Reading a minibinder's interface with CutA

A tryptophan on a strand of the divalent-cation tolerance protein CutA offers its broad ring to an approaching binder. Elsewhere in the same site, acidic side chains border a small hydrophobic patch formed by the target's helices. Our binder is a helical miniprotein of 94 residues.

The target sequence: MNDFNHVLIMVTAADNEEARLIAKVLLEQKKAACVSIMDGMNSSYWWKGGIENATESLLMVKTQAGLLGVVVETVREIHSYDNPEIIALPVIGGSEAYFEWLDESLEAKADEPAAP

The starting binder: SEAAVKAAQRRAEKALREFLRQRKWLKKLPKLLGRYARQGVMTREEGEGIAASVPRRVEAARAEAIRQMQEFYRVTRDPDLRREALEGIRIASQ

The two are predicted to dock like this:
Amino acid sequence: MNDFNHVLIMVTAADNEEARLIAKVLLEQKKAACVSIMDGMNSSYWWKGGIENATESLLMVKTQAGLLGVVVETVREIHSYDNPEIIALPVIGGSEAYFEWLDESLEAKADEPAAP
Amino acid sequence: SEAAVKAAQRRAEKALREFLRQRKWLKKLPKLLGRYARQGVMTREEGEGIAASVPRRVEAARAEAIRQMQEFYRVTRDPDLRREALEGIRIASQ
């Protein structure tokens, strides 16, 4: 089994307000070190034999692999969809200084570590 | 035409789904945001601000669902489809 220390979790939210709420909760509860939000995403999907379109927001959640479960639980608690899109990808590598910052951010509940 | 009726029906059904989803989300938000504020995840003011914005969205979605159901009603002559459109208006009006 591949042993990845970090994950990128992609979450689709109905809109910016929902995405910002999810991001704030994940950050404040130390379940994510960083959350990037991209608005204006056009989603096309099958629904009852037809293709529908919606404008949604994408969250890119950067965190430790061990936190995936609690991130999923938290997102589902907040999300307006009954079956929200939550997909995790392994982070296979990157800047060591960034990963150090990421890990320190999640260990320091009362502290505000310097951004990388 | 039959294609125009099907398209109007699909738009109306989508608009009703969106209203019902947002109404359900509105119902759960006050308790959820209150808990987060007590946990220090956000200030009470931040939670109240978020909660205040959602009713406007629900009312916009309600209005859109009613509008699309009315258009669906106007486009079809089928009595069964017209009854479905009126039922959609009734549901959206709750």

Every structure here is predicted, and every statement about binding is inferred from those models, with nothing measured.

The binder's first helix runs from target Trp47, past the loop holding Ser80, to the patch of Leu21, Val25 and Ile78. A binder loop continues over that patch, and the second helix meets target Asp15, Glu17 and Lys24. Each round makes substitutions in the parent sequence, meaning the best design so far, and is judged against it.

1. What happens with tyrosine in place of Trp25 and methionine in place of Tyr36 on the binder's first helix, plus valine in place of Ser53 on the second? Predicted binding is greatly reduced. Tyr25 keeps a hydrogen bond to the backbone of target Ile78 but no longer rests against Glu18. Met36 still covers target Val25 and Ile78, without the hydrogen bond to Glu77, and Val53 cannot hydrogen-bond to Glu17. The lost hydroxyl groups may matter, although no substitution is isolated here.

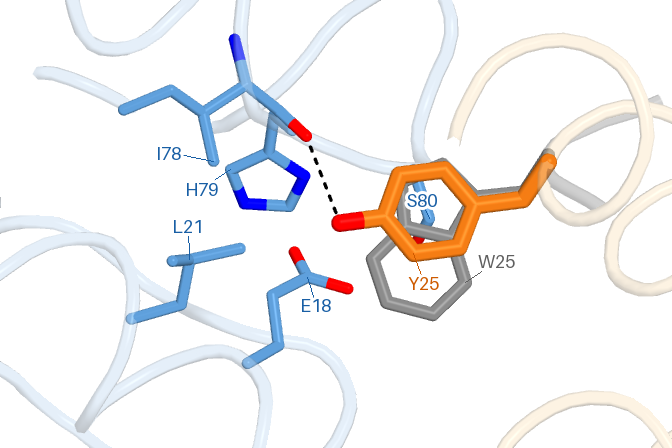
Tyrosine (orange) in place of binder Trp25 (gray), with target residues including Glu18, Ile78 and Ser80 in blue. In every panel, a dashed line is a polar contact in that particular model; the text goes by what most predictions agree on, which may be fewer bonds.

2. How does the first helix fare with asparagine in place of Arg17 and histidine in place of Arg21? Predicted binding is essentially unchanged, so the parent sequence stays. Asn17 only grazes target Trp47 and loses the salt bridge to Glu52, while His21 has little hold on Ser80 or Tyr81. Binder Arg57 also lets go of target Glu17. New salt bridges, from binder Arg10 to target Glu52 and binder Glu13 to target Lys48, may compensate.

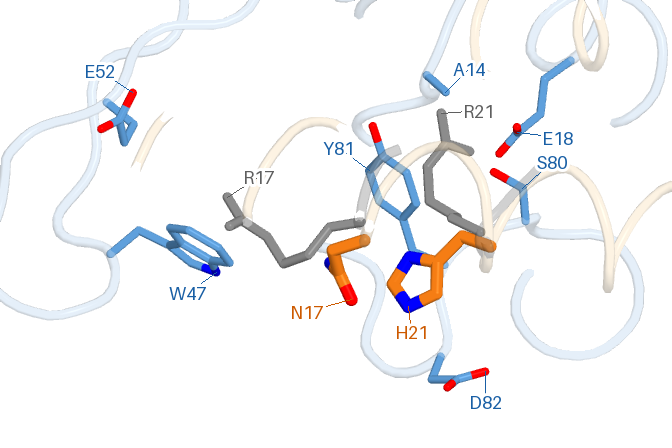
Histidine in place of Arg21 and asparagine in place of Arg17, with target Trp47, Glu52, Ser80 and Tyr81.

3. What about tyrosine in place of Arg17, histidine in place of Val41 in the loop, and glutamate in place of Arg57 on the second helix? Together they reduce predicted binding. Tyr17 lies against target Trp47 but cannot form the salt bridge to Glu52, which binder Arg10 picks up. His41 loses target Val25, binder Leu32 slips off Ile78, and Glu57 brings a negative charge beside the acidic Asp15 and Glu17. Repulsion and poorer packing are both plausible causes.

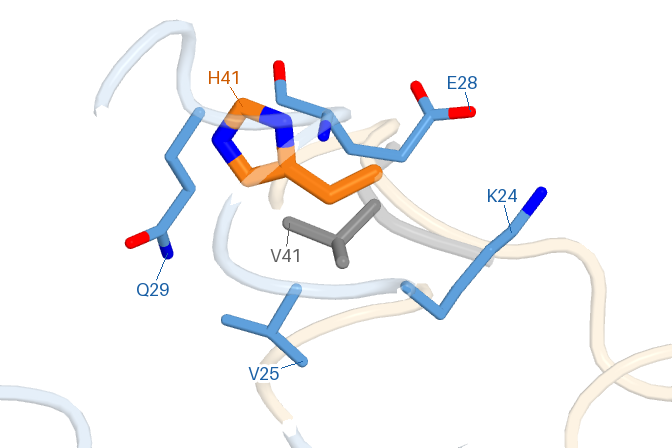
Histidine in place of Val41, with target Val25, Glu28 and Gln29.

4. Suppose the only substitution is histidine in place of Arg57: what then? Predicted binding stays about the same, and arginine is retained. The salt bridges to target Asp15 and Glu17 give way to a hydrogen bond and close packing with Glu17. A polar ring can apparently make up for the lost charge pairing.

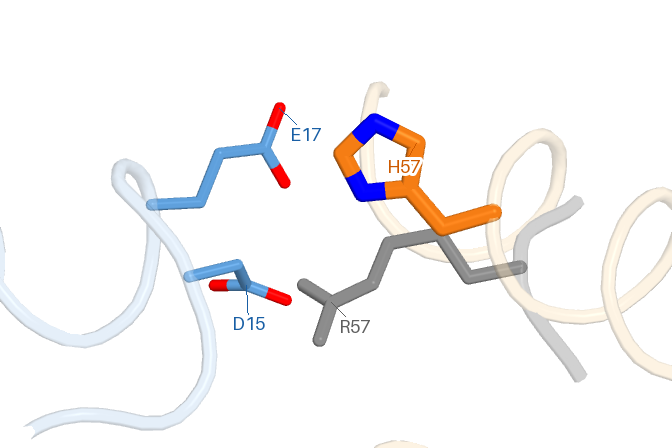
Histidine in place of Arg57, beside target Asp15 and Glu17.

5. What would you expect from arginine in place of Lys24 on the binder's first helix? There is little change in predicted binding, and lysine stays. Its salt bridge to target Asp82 is replaced by faint contact with Ser80 and Asp82. Meanwhile binder Arg21 gains a salt bridge to target Glu18, which may balance the loss.

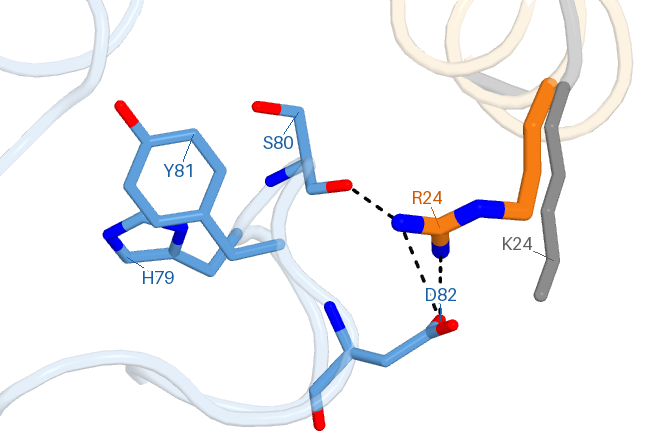
Arginine in place of binder Lys24, near target Ser80 and Asp82.

6. Where do we land with glutamine in place of Arg17, phenylalanine in place of Tyr36 and glutamate in place of Val41? Predicted binding is sharply reduced. The binder cannot be placed reliably on the target, so we have no new contacts to read. Chemically, it gives up the charge that paired with target Glu52 and the hydroxyl that bonded to Glu77, and puts an acid where valine met Val25 and Glu28. Any of these could contribute.

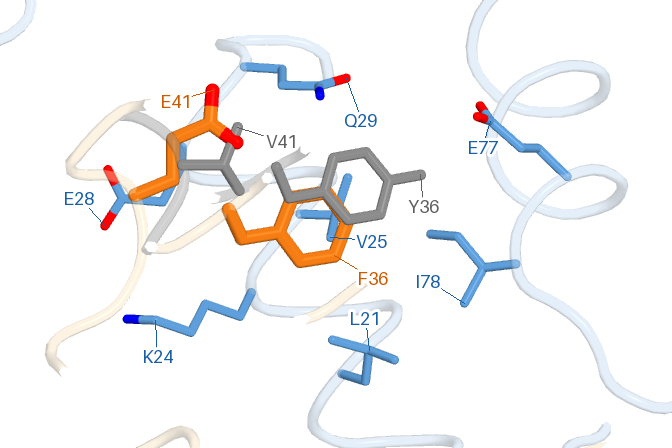
Phenylalanine in place of Tyr36 and glutamate in place of Val41, with target Val25, Glu28, Glu77 and Ile78.

7. And histidine in place of Val41 by itself? This reduces predicted binding. Valine nestles against target Val25, Glu28 and Gln29. Histidine keeps Gln29 and hydrogen-bonds to the backbone of Glu28, but leaves Val25. The hydrophobic contact seems worth more than the new bond, and its loss may also help explain round 3.

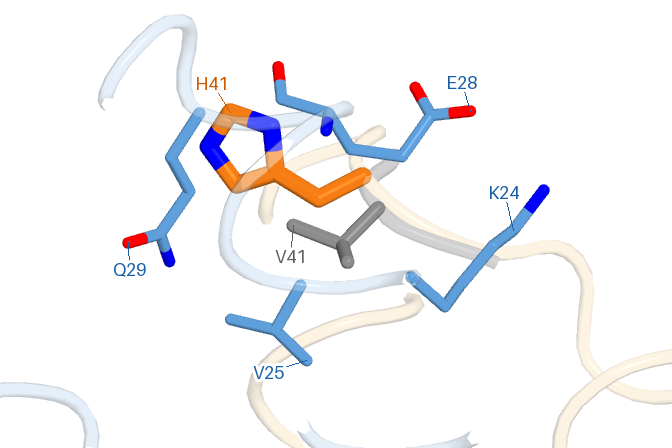
Histidine in place of Val41, facing target Lys24, Val25, Glu28 and Gln29.

8. What does tyrosine in place of Trp25 do alone? It leaves predicted binding roughly unchanged and is not carried forward from this round. The smaller ring loses target Glu18 but preserves the contact with Ser80 and the hydrogen bond to the Ile78 backbone. Binder Arg10 and Glu13 also gain contacts around target Trp47. This suggests that the loss in round 1 involves the other substitutions or their combination.

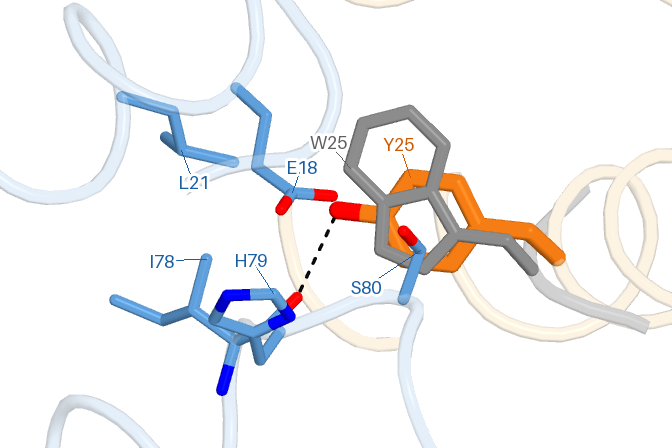
Tyrosine in place of Trp25, among target Glu18, Ile78 and Ser80.

9. How much difference does lysine in place of Arg57 make? Predicted binding is improved, and this variant becomes the parent sequence. Lysine forms salt bridges with target Asp15 and Glu17, just as arginine does. Its compact charged tip may fit these acids better, but the partners are the same and do not explain the gain.

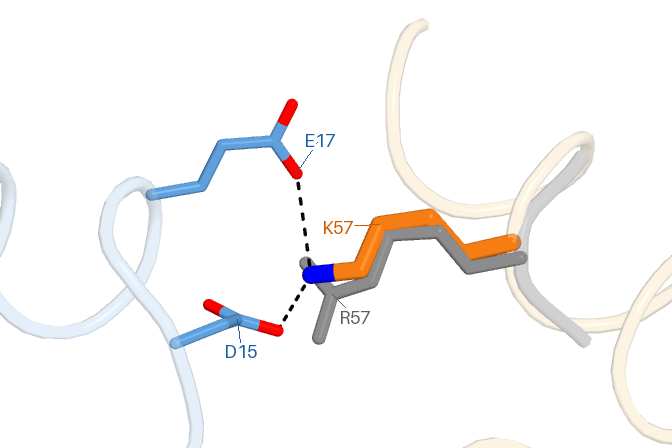
Lysine in place of Arg57, beside target Asp15 and Glu17.

10. What follows from tyrosine in place of both Arg35, on the first helix, and Val41? The result is a large reduction in predicted binding. Arg35 forms a salt bridge with target Glu77, whereas Tyr35 finds no lasting partner. Tyr41 touches Glu28 and Gln29 but, like histidine, misses Val25, perhaps because a ring fits poorly here. A new salt bridge from binder Arg21 to target Glu18 does not rescue the pair.

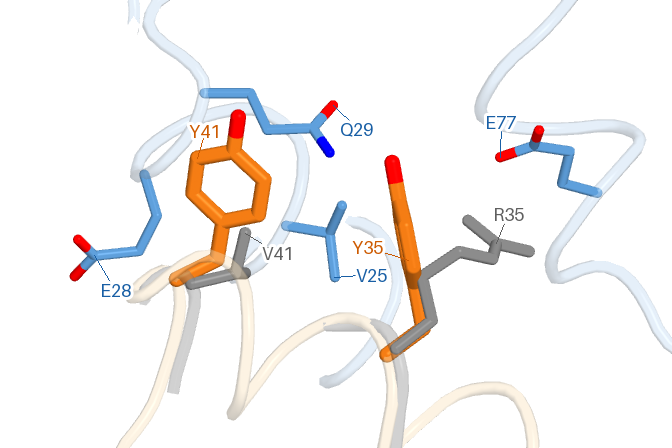
Tyrosine in place of Val41 and Arg35, with target Val25, Glu28, Gln29 and Glu77.

11. What if we put threonine in place of Arg21, tyrosine in place of Trp25 and glutamate in place of Tyr36? Predicted binding is greatly reduced, and the models settle on no trustworthy arrangement of the complex. Since Tyr25 is tolerated in round 8, suspicion falls on the others. Threonine may be too short to reach target Ser80 and Tyr81, and glutamate would face the hydrophobic Val25 and Ile78 beside the like-charged Glu77.

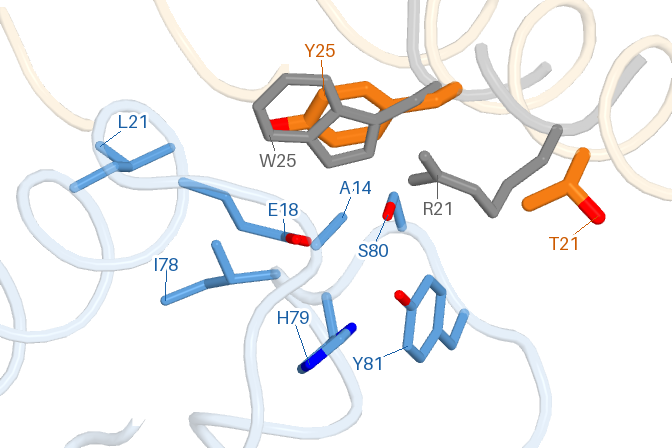
Tyrosine in place of Trp25 and threonine in place of Arg21, with target Glu18, Ile78, Ser80 and Tyr81.

12. How about tyrosine in place of Trp25 together with alanine in place of Gly47, on the binder's second helix? The pair improves predicted binding, and both enter the parent sequence. Tyr25 again holds target Ile78 and Ser80 while losing Glu18. Neither glycine nor alanine at position 47 stays in touch with the target, so the contacts leave the gain unexplained. Alanine may steady the helix, though it is not tested alone.

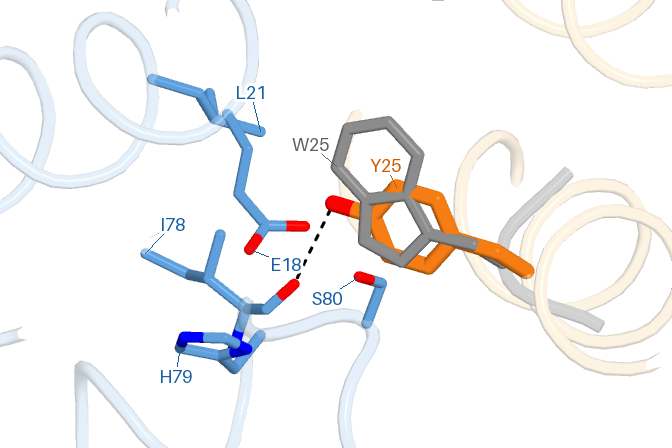
Tyrosine in place of Trp25, near target Glu18, Leu21, Ile78 and Ser80.

13. What comes of glutamine in place of Arg21, alanine in place of Arg35 and, on the second helix, aspartate in place of Glu46? Predicted binding is strongly reduced. Gln21 shifts from target Ser80 and Tyr81 to Asp82, Ala35 loses Glu77, and the shorter Asp46 scarcely reaches target Lys24. Binder Arg17 also loses its pairing with target Glu52, although Arg10 gains contacts nearby. The combined loss of salt bridges is a likely cause.

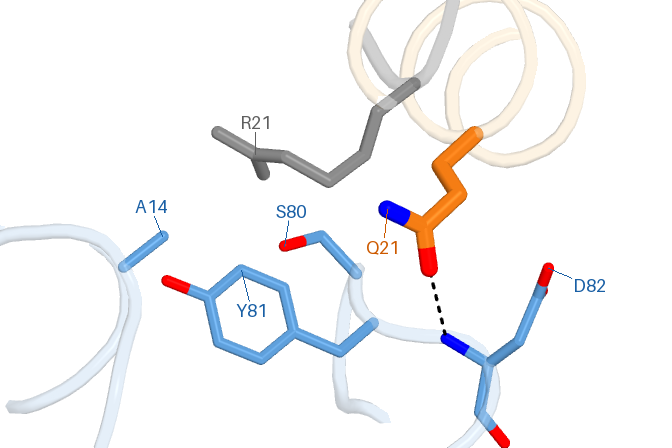
Glutamine in place of Arg21, with target Ser80, Tyr81 and Asp82.

14. Which way does leucine in place of Lys57 take us? Predicted binding is greatly reduced. Lysine pairs with target Asp15 and Glu17, while leucine makes no sustained contact, and the neighboring hydrogen bond from binder Ser53 to Glu17 disappears too. Given that histidine is tolerated, this position seems to need a positive charge or a hydrogen-bond donor.

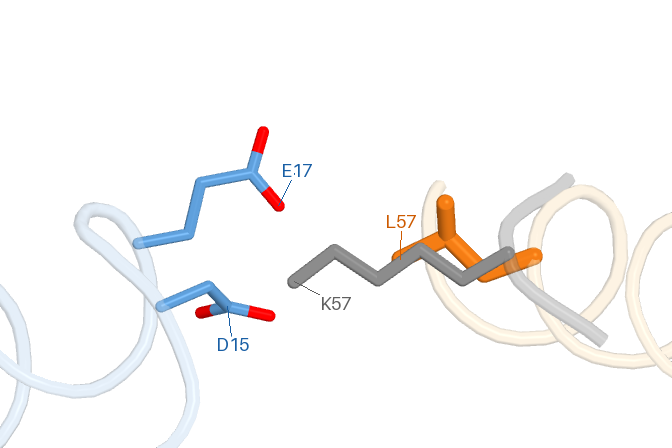
Leucine in place of Lys57, beside target Asp15 and Glu17.

15. What do you make of tryptophan in place of Tyr25, with valine in place of Ala51 and alanine in place of Pro55 on the second helix? Predicted binding is improved, and all three join the parent sequence. Trp25 regains target Glu18 while keeping Ile78 and Ser80, though binder Met42 loses target Lys24. Positions 51 and 55 have no regular target contact before or after. Removing a proline may favor the helix, but we cannot divide the credit.

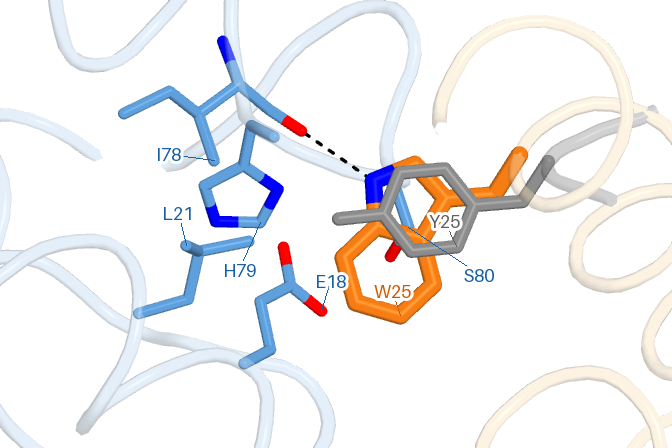
Tryptophan in place of Tyr25, among target Glu18, Ile78 and Ser80.

16. How does the first helix respond to glutamine in place of Arg10, isoleucine in place of Lys28 and valine in place of Leu32? These reduce predicted binding. Gln10 loses a light touch around target Trp47. Ile28 cannot supply lysine's hydrogen bonds to the backbone of Glu77 and His79, and the shorter Val32 keeps Glu77 but misses Ile78. Those losses seem to outweigh a new contact between binder Ile50 and target Leu21.

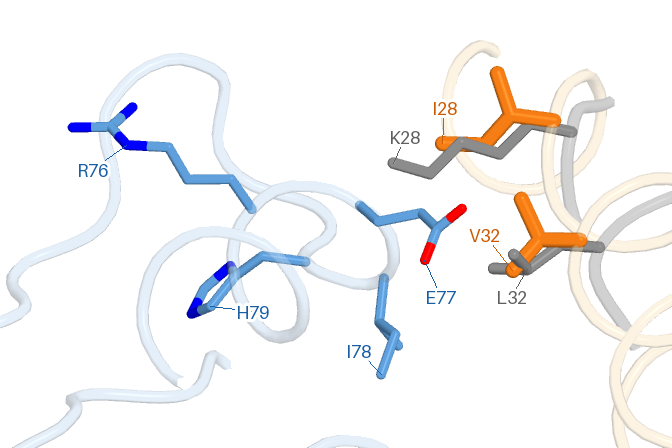
Isoleucine in place of Lys28 and valine in place of Leu32, with target Glu77, Ile78 and His79.

17. And on the same helix, glutamine in place of Glu13, serine in place of Trp25 and tyrosine in place of Lys28? Here predicted binding is reduced. Gln13 gives up a marginal contact with target Lys48, and Ser25 merely brushes Ser80, losing Glu18 and Ile78. Tyr28 leans on Ile78 and hydrogen-bonds to the backbone there and at His79. The missing ring at position 25 is a reasonable suspect, but is not isolated.

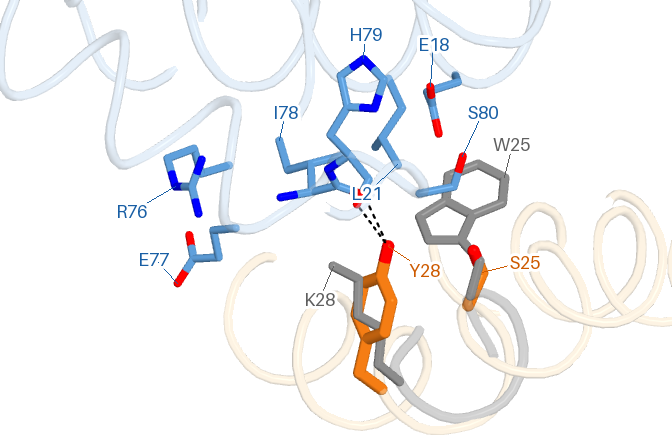
Tyrosine in place of Lys28 and serine in place of Trp25, with target Glu18, Ile78, His79 and Ser80.

18. What happens with alanine in place of Leu26 on the first helix, serine in place of Thr43 in the loop and lysine in place of Glu84 on the third helix? Predicted binding is effectively unchanged, and the parent sequence stands. None of these positions consistently meets the target with either side chain, which probably explains the indifference.

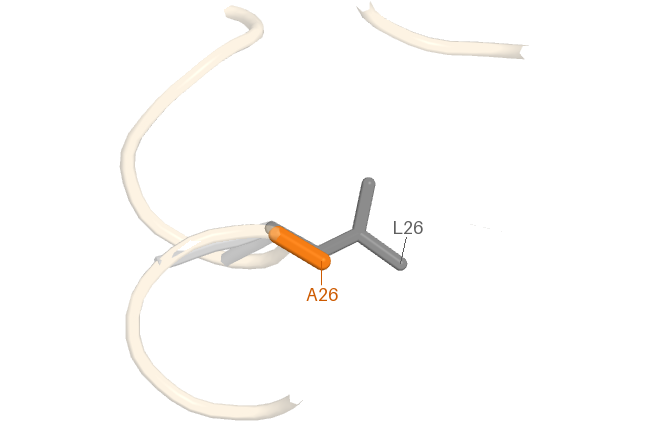
Alanine in place of Leu26, with no target residue close enough to be drawn.

The best design overall comes from round 15, with predicted binding greatly improved over the start and a confidently modelled interface. It carries alanine in place of Gly47, valine in place of Ala51, alanine in place of Pro55 and lysine in place of Arg57.

Its sequence: SEAAVKAAQRRAEKALREFLRQRKWLKKLPKLLGRYARQGVMTREEAEGIVASVARKVEAARAEAIRQMQEFYRVTRDPDLRREALEGIRIASQ

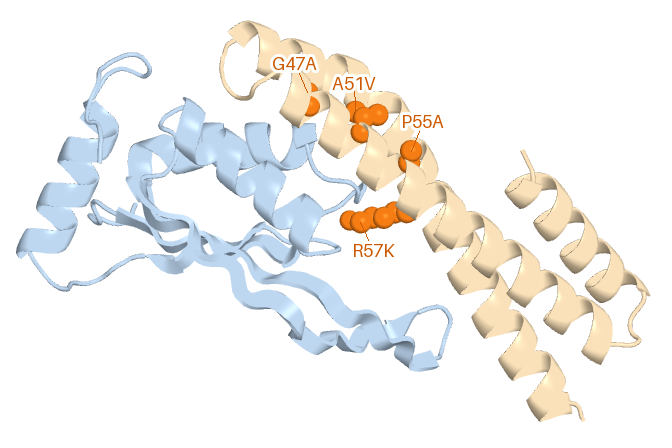
The whole final complex, with the target pale blue, the binder pale orange and side chains that differ from the start as orange spheres.

So what does CutA want from a binder? At the center, the predictions favor an aromatic hydrogen-bond donor, tryptophan or tyrosine, at binder position 25 against target Ile78 and Ser80. Binder Leu32, Leu33, Tyr36 and Val41 cover the hydrophobic patch, with the clearest evidence for a compact, nonpolar side chain at 41. At position 57, facing target Asp15 and Glu17, lysine does best, ahead of arginine and histidine.

Around these, the favored design pairs binder Lys28 with the target backbone, Arg35 with target Glu77, Glu46 with target Lys24 and Ser53 with target Glu17, though each is tested only in combination. Binder positions 17, 21 and 24 accept some polar replacements. Replacing glycine and proline in the second helix accompanies gains without adding direct contacts.

The predictions argue against leucine at 57 and histidine at 41. Less certainly, they disfavor acids at 36, 41 or 57, a tiny side chain at 25, and giving up several salt bridges or hydrogen bonds at once.